Interviewer: The target is a TusA family sulfurtransferase from Synechococcaceae: MNAAVPAASGGGDQTPEEAPEQIAIAACLDLVGTPCPLNFIRTRLALERIPDGAWLQVDLDPGEPLTMVSQGIAADGHGLRQAARNDGSVRLWIRRHGA

The starting nanobody, numbered sequentially, is: DVQLVESGGGLVQAGGSLRVSCAASGRTSLVDSFGWFRQAPGKEREFVAAILVDIGSTYYADSVKGRFTISRDSAKNTVYLQMNSLKPEDTAVYYCAANRNNGLVSLDEAKDYAYWGQGTQVTVSS

Folding the sequences together gives this model.
């Protein structure tokens, strides 16, 4: 189990990085192999189904999928954390802001 | 496949504590999440708590937050629900559930869990 979450900040959040086991993850979304822009659309839809302040875990391909989703989520004002996985995919934890 | 067997249910007085257990067997390496649900007579199954296998993150229904704790012993493939400050409204059959996280999985949605135990009865007397 990866106990550390690399810092990746978006949306102006300045609070200290939380340990992974302390994140209250309400939903998980596997988007490995899902192309742009469908990956971003599905991430936004999933975020609307979780409570404000809860976290969504998303697994993505690196490169353009990561960039598109990360930029879009940050532009929506949600919090964002990320970690690389051993299989080369990227895991995001997205904290829903009510806006 | 994955088999789940709950145990530890029983009768307890209000304000008391009880721990229920869920032993997982079979292809448990494919399980990404465990959940506890409960069902009172005449009601639909409701979410209680969930735990993610890989990072240990926990998620709770508001009605049990601060009173119940979900945990997992990976060596024993066993998930626990410690229930403290029990109330009569906690009376239900408690079900263990497990899932392989494909696509979108909402951890509080019973329909998103593929594997279920037979349940264990918890009765809280006033």
């Amino acid at each position: 189990m990866n106990a550390a979450v690399p810092a990746a900040s978006g949306g102006g959040d300045q609070t200290p990085e939380e340990a992974p086991e302390q994140i209250a993850i309400a939903a998980c979304l596997d988007l490995v192999g899902t192309p742009c822009p469908l990956n971003f659309i599905r991430t936004r839809l999933a975020l609307e189904r979780i409570p404000d302040g809860a976290w969504l875990q998303v697994d993505l391909d690196p490169g353009e999928p990561l960039t598109m989703v990360s930029q879009g989520i940050a532009a929506d004002g949600h919090g964002l954390r990320q970690a690389a996985r051993n299989d080369g995919s990227v895991r995001l934890w997205i904290r829903r802001h009510g806006a | 496949d994955v088999q789940l067997v709950e145990s530890g249910g029983g009768l307890v007085q209000a304000g008391g504590s009880l721990r229920v257990s869920c032993a997982a067997s079979g292809r448990t390496s494919l399980v990404d999440s465990f959940g506890w649900f409960r069902q009172a007579p005449g009601k639909e199954r409701e979410f209680v708590a969930a735990i993610l296998v890989d990072i240990g993150s926990t998620y709770y229904a508001d009605s049990v937050k601060g009173r119940f704790t979900i945990s997992r012993d990976s060596a024993k493939n066993t998930v626990y629900l410690q229930m403290n400050s029990l109330k009569p409204e906690d009376t239900a059959v408690y079900y263990c559930a497990a899932n392989r996280n494909n696509g979108l999985v909402s951890l509080d949605e019973a329909k998103d869990y593929a594997y279920w135990g037979q349940g264990t009865q918890v009765t809280v007397s006033s």

Designer: All structures and binding effects here are computed predictions, not measurements.

Interviewer: The first variant changes the binder's L to K at position 52, S to F at 57, T to N at 58 and G to W at 103. What happens?

Designer: The modelled interface deteriorates sharply, leaving no reliable pose. In CDR2, L52 originally packs against target I25 and C28, S57 hydrogen-bonds to the backbone of target I23 and I25, and T58 only grazes that stretch. In CDR3, G103 makes a backbone hydrogen bond with target D30. Added charge or bulk could disrupt these close fits, but no single substitution can be blamed.

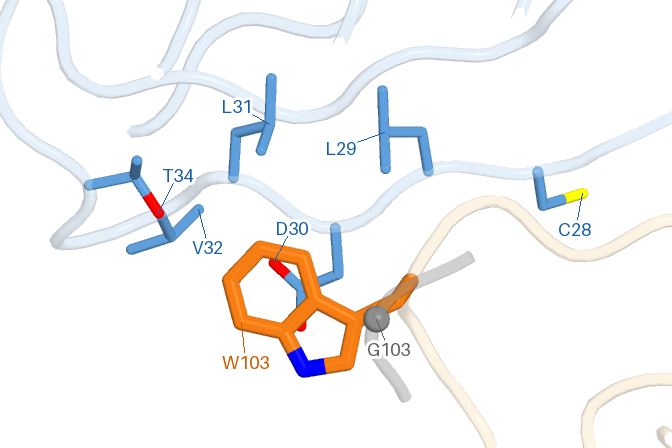
G to W at 103, overlaid on the earlier pose near target D30, with the old side chain gray, the new orange and target residues blue. Only one of the repeated predictions is pictured each time, with dashes for its possible hydrogen bonds; the text goes by what most predictions agree on, which may be fewer bonds.

Interviewer: What about D to V at position 54 alone?

Designer: It is predicted to impair binding severely, and no dependable pose emerges. Binder D54, in CDR2, forms a salt bridge with target R91. Valine cannot, which suggests that the negative charge matters here.

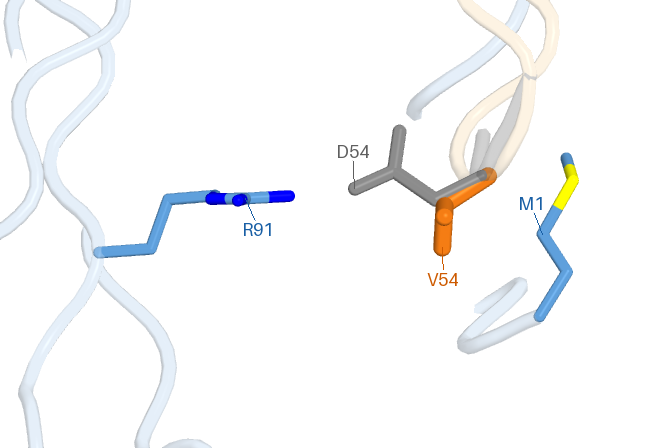
D to V at 54, overlaid on the earlier pose near target R91.

Interviewer: And V to P at position 53, G to E at 56, S to R at 106 and L to G at 107?

Designer: Predicted binding diminishes greatly, with no convincing placement. Binder V53, G56 and S106 have little or no target contact, but L107 in CDR3 packs against target I25 and A26 and bonds to A26 backbone to backbone. Glycine removes that packing surface, while proline could distort CDR2.

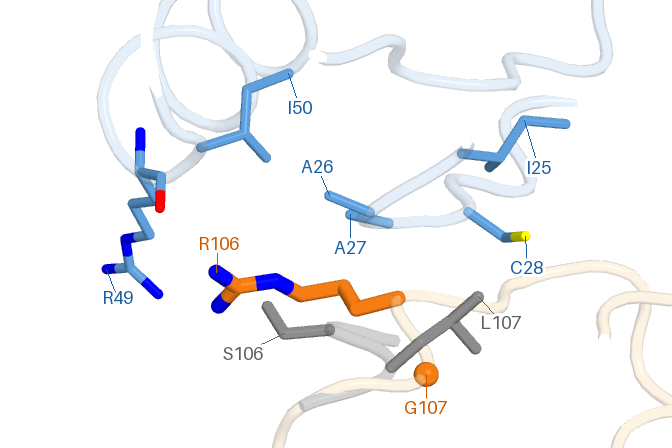
S to R at 106 and L to G at 107, overlaid on the earlier pose near target I25, A26 and R49.

Interviewer: How does I to M at position 55 fare?

Designer: The modelled interface deteriorates. Binder I55 rests against target W93, and methionine keeps that contact while also reaching target P20 and I25. The wider reach doesn't explain the loss, though a more flexible side chain may cost more to hold in place.

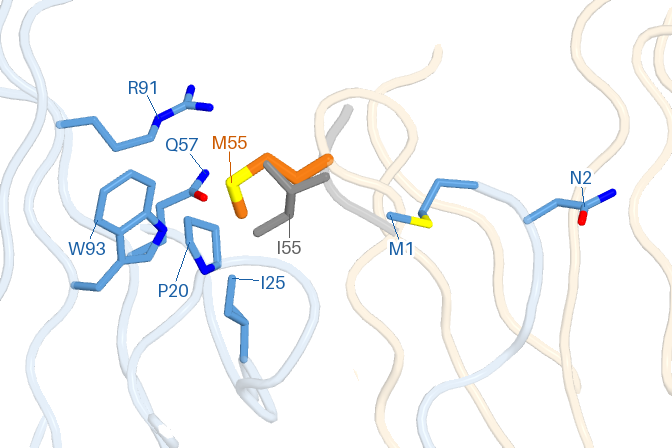
I to M at 55, with target P20, I25 and W93.

Interviewer: Next is G to A at position 56, L to V at 104, S to Y at 106 and L to V at 107.

Designer: These are predicted to impair binding heavily, and the pose becomes uncertain. Binder L104 in CDR3 normally packs against target L29 and the helix residue A46. Valines at 104 and 107 are still hydrophobic but may be too short, although the other substitutions could also be responsible.

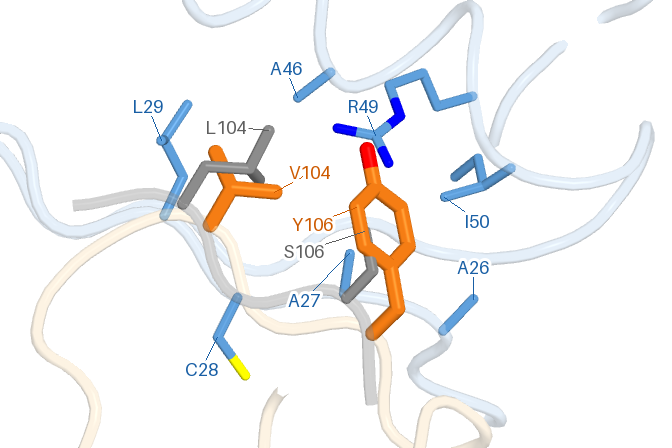
L to V at 104 and S to Y at 106, with target L29, A46 and R49.

Interviewer: What of L to F at position 52, V to L at 53, D to T at 54 and S to T at 57?

Designer: The modelled interface deteriorates badly, with no trustworthy pose. Threonine at 54 lacks the charge that pairs with target R91, and the larger residues at 52 and 57 may crowd target I25.

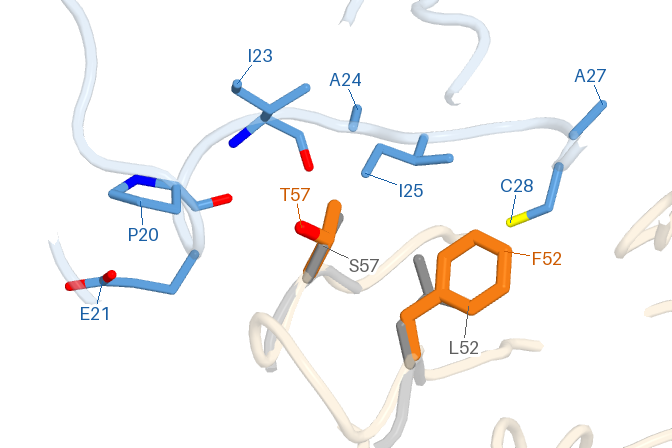
S to T at 57 and L to F at 52, overlaid on the earlier pose near target I23, I25 and C28.

Interviewer: Take D to E at position 54 with D to A at 112.

Designer: The pair is predicted to diminish binding greatly, and no pose is reliable. Glutamate keeps the charge facing target R91, only on a longer side chain, and binder D112 has no stable target contact. The contacts leave this unexplained.

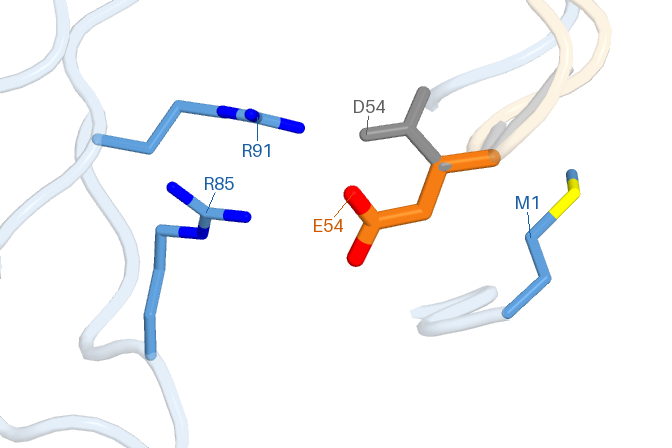
D to E at 54, overlaid on the earlier pose near target R85 and R91.

Interviewer: How about G to E at position 103 and L to D at 107?

Designer: Predicted binding is severely impaired, without a credible pose. One new acid would sit near the acidic target D30, and the other replaces the leucine against nonpolar target I25 and A26. Both look like chemical mismatches.

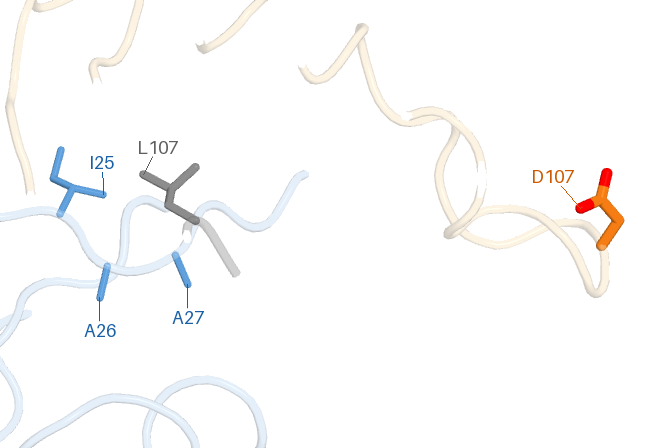
L to D at 107, overlaid on the earlier pose near target I25 and A26.

Interviewer: And S to A at position 33 with D to E at 54?

Designer: The modelled interface deteriorates sharply, again with no settled pose. Binder S33, in CDR1, makes no lasting target contact. Suspicion falls on the longer acid opposite target R91, but it isn't tested alone. The starting nanobody is still the working design.

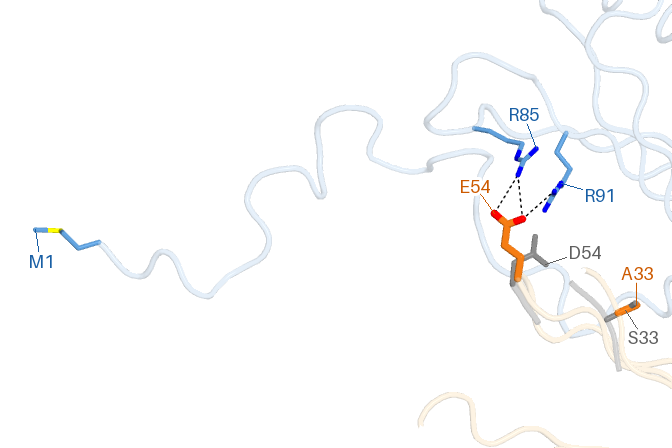
D to E at 54 and S to A at 33, with target R85 and R91.

Interviewer: Now L to I at position 30, D to E at 54, N to R at 101 and L to F at 104.

Designer: This variant is predicted to improve binding and becomes the working design. Binder E54 forms salt bridges with target R85 as well as R91. In CDR3, where N101 only brushes target C28, R101 forms salt bridges with target D30 and D59, despite lying near the like charges of R85 and R91. Binder F104 keeps target L29 and A46 and adds A27 and R49, while position 30 stays out of contact.

Interviewer: Which substitution accounts for that?

Designer: This variant can't separate them. Complementing the target's neighboring acids and bases is a plausible reason. Given its earlier showings, E54 seems to depend on the substitutions that accompany it.

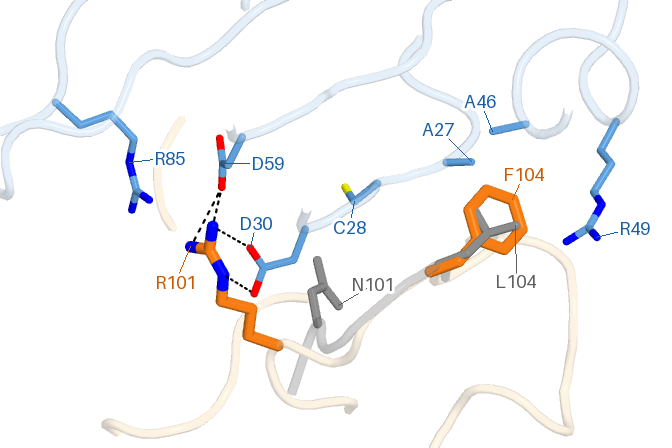
L to F at 104 and N to R at 101, with target D30, A46, R49 and D59.

Interviewer: What follows from G to A at position 103 and V to A at 105?

Designer: The modelled interface deteriorates greatly. Yet the backbone hydrogen bonds persist, from binder 103 to target D30 and from 105 to target C28, and binder S57 gains packing against target E21. The contacts don't explain it. Perhaps the loop needs glycine's conformational freedom or valine's preference for an extended strand.

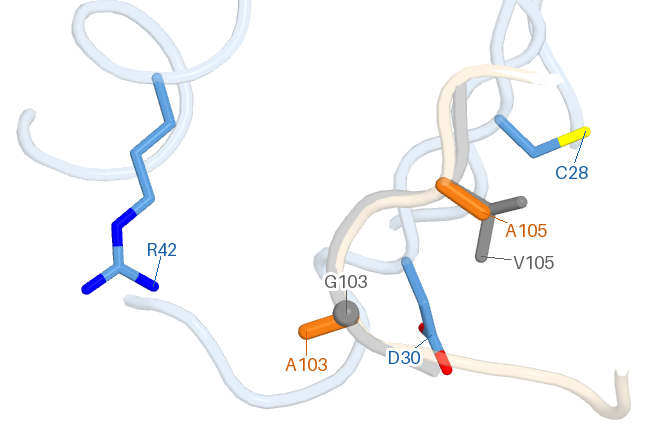
G to A at 103 and V to A at 105, with target C28 and D30.

Interviewer: And D to N at position 32?

Designer: It is predicted to boost binding, so it joins the working design. Binder D32 in CDR1 has no stable contact, N32 merely grazes target C28, and binder I55 loses its packing against target W93. That hardly accounts for a gain. Removing a negative charge may help on a face bearing target D30 and D59.

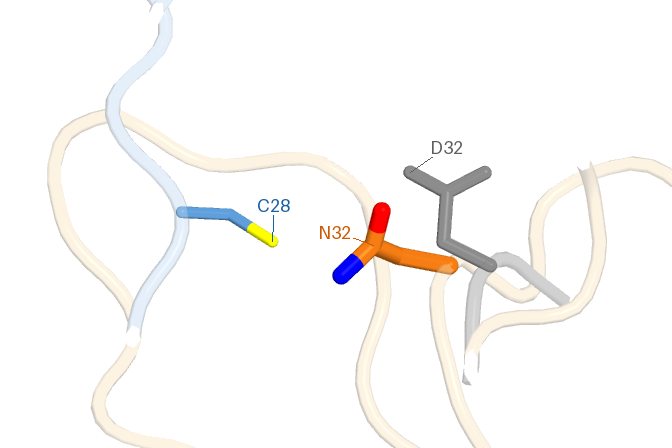
D to N at 32, with target C28.

Interviewer: What about F back to L at position 104?

Designer: Predicted binding is essentially unchanged, and the working design keeps F104. Leucine gives up target A27 but still packs against L29, A46 and R49, so the aromatic ring appears dispensable.

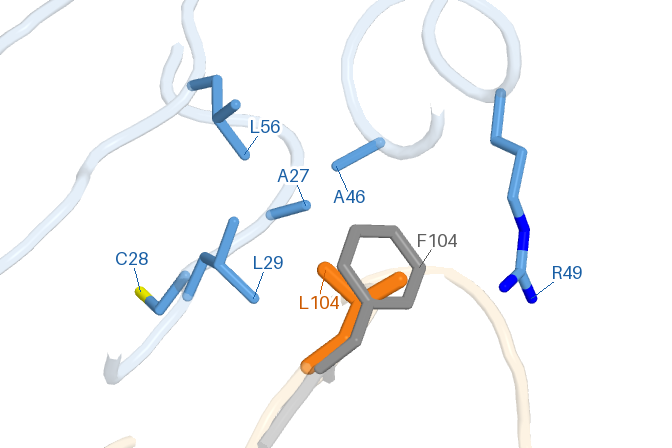
F to L at 104, with target A27, L29, A46 and R49.

Interviewer: Suppose F to L at position 104 comes with S to V at 106.

Designer: The modelled interface improves, and both are carried forward. Binder L104 now packs against just target L29 and A46. Where S106 only skims target A26, A27 and R49, V106 packs against R49, plausibly along the nonpolar part of its side chain. Since L104 alone is neutral, valine probably supplies the gain, at least beside that leucine.

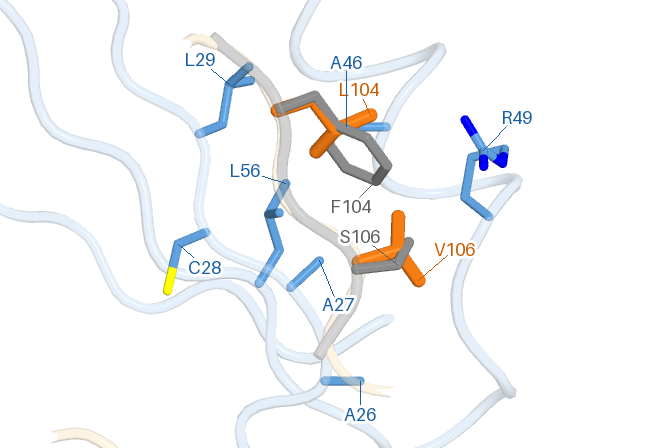
F to L at 104 and S to V at 106, with target L29, A46 and R49.

Interviewer: What do L to Y at position 52 and S to G at 57 do?

Designer: They are predicted to diminish binding greatly. Binder Y52 retains the packing against target I25 and C28 and adds a hydrogen bond to I25's backbone. But G57 loses serine's bond to the target I23 backbone and its packing against E21 and I25. Elsewhere, binder L104 reaches target R49, V106 reaches target A27, and binder D112 forms a salt bridge with R49. These additions evidently don't compensate for losing serine, accommodating tyrosine, or both.

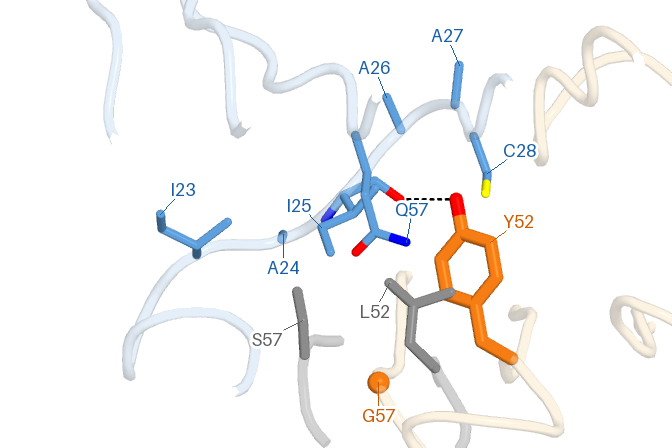
L to Y at 52 and S to G at 57, with target I23, I25 and C28.

Interviewer: And S to A at position 57, T to I at 58, R to G at 101 and L to P at 107?

Designer: The modelled interface deteriorates drastically, with no reliable pose. Binder T58 is peripheral, but alanine lacks the hydroxyl for target I23, glycine cannot pair with target D30 and D59, and proline has no backbone NH to offer target A26. Any of these could contribute.

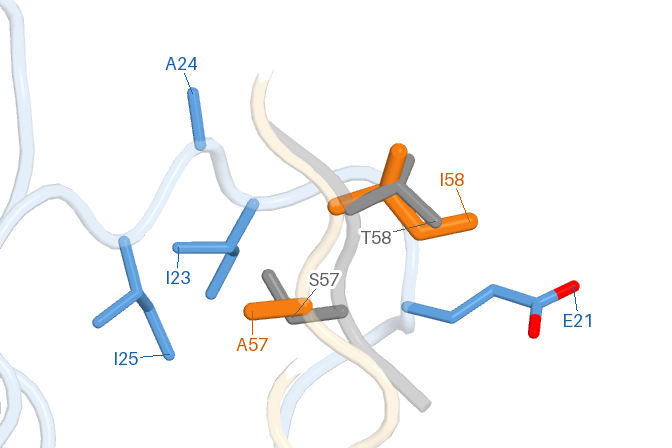
S to A at 57 and T to I at 58, overlaid on the earlier pose near target E21, I23 and I25.

Interviewer: Which design is best overall?

Designer: The one carrying I30, N32, E54, R101 and V106, with leucine restored at 104. Its modelled interface is confident and far better than the starting one. Its sequence is: DVQLVESGGGLVQAGGSLRVSCAASGRTSIVNSFGWFRQAPGKEREFVAAILVEIGSTYYADSVKGRFTISRDSAKNTVYLQMNSLKPEDTAVYYCAANRRNGLVVLDEAKDYAYWGQGTQVTVSS

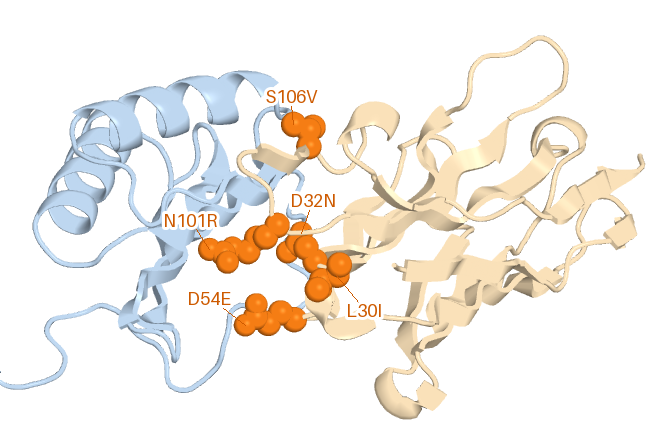
The whole final complex, with the target pale blue, the binder pale orange and side chains that differ from the start as orange spheres.

Interviewer: So what does this target want from a binder?

Designer: The predictions favor a CDR3 running along the target's A26 to D30 stretch, with backbone hydrogen bonds from binder G103, V105 and L107. Beside these, they favor leucine or phenylalanine at 104 against target L29 and A46, and valine at 106 against target R49. In CDR2, binder L52 and Y59 cover the nonpolar patch around target I25, and the small, polar S57 bonds to the target I23 backbone.

For charge, they favor an acid at 54 facing target R85 and R91, with glutamate succeeding only in the set that includes R101 opposite target D30 and D59. Neutral asparagine is preferred to aspartate at 32.

They disfavor valine at 54 and methionine at 55. Every variant altering 52, 57, 103, 105 or 107 also fares much worse, though always with other substitutions present, so the cautious choice is to preserve those residues.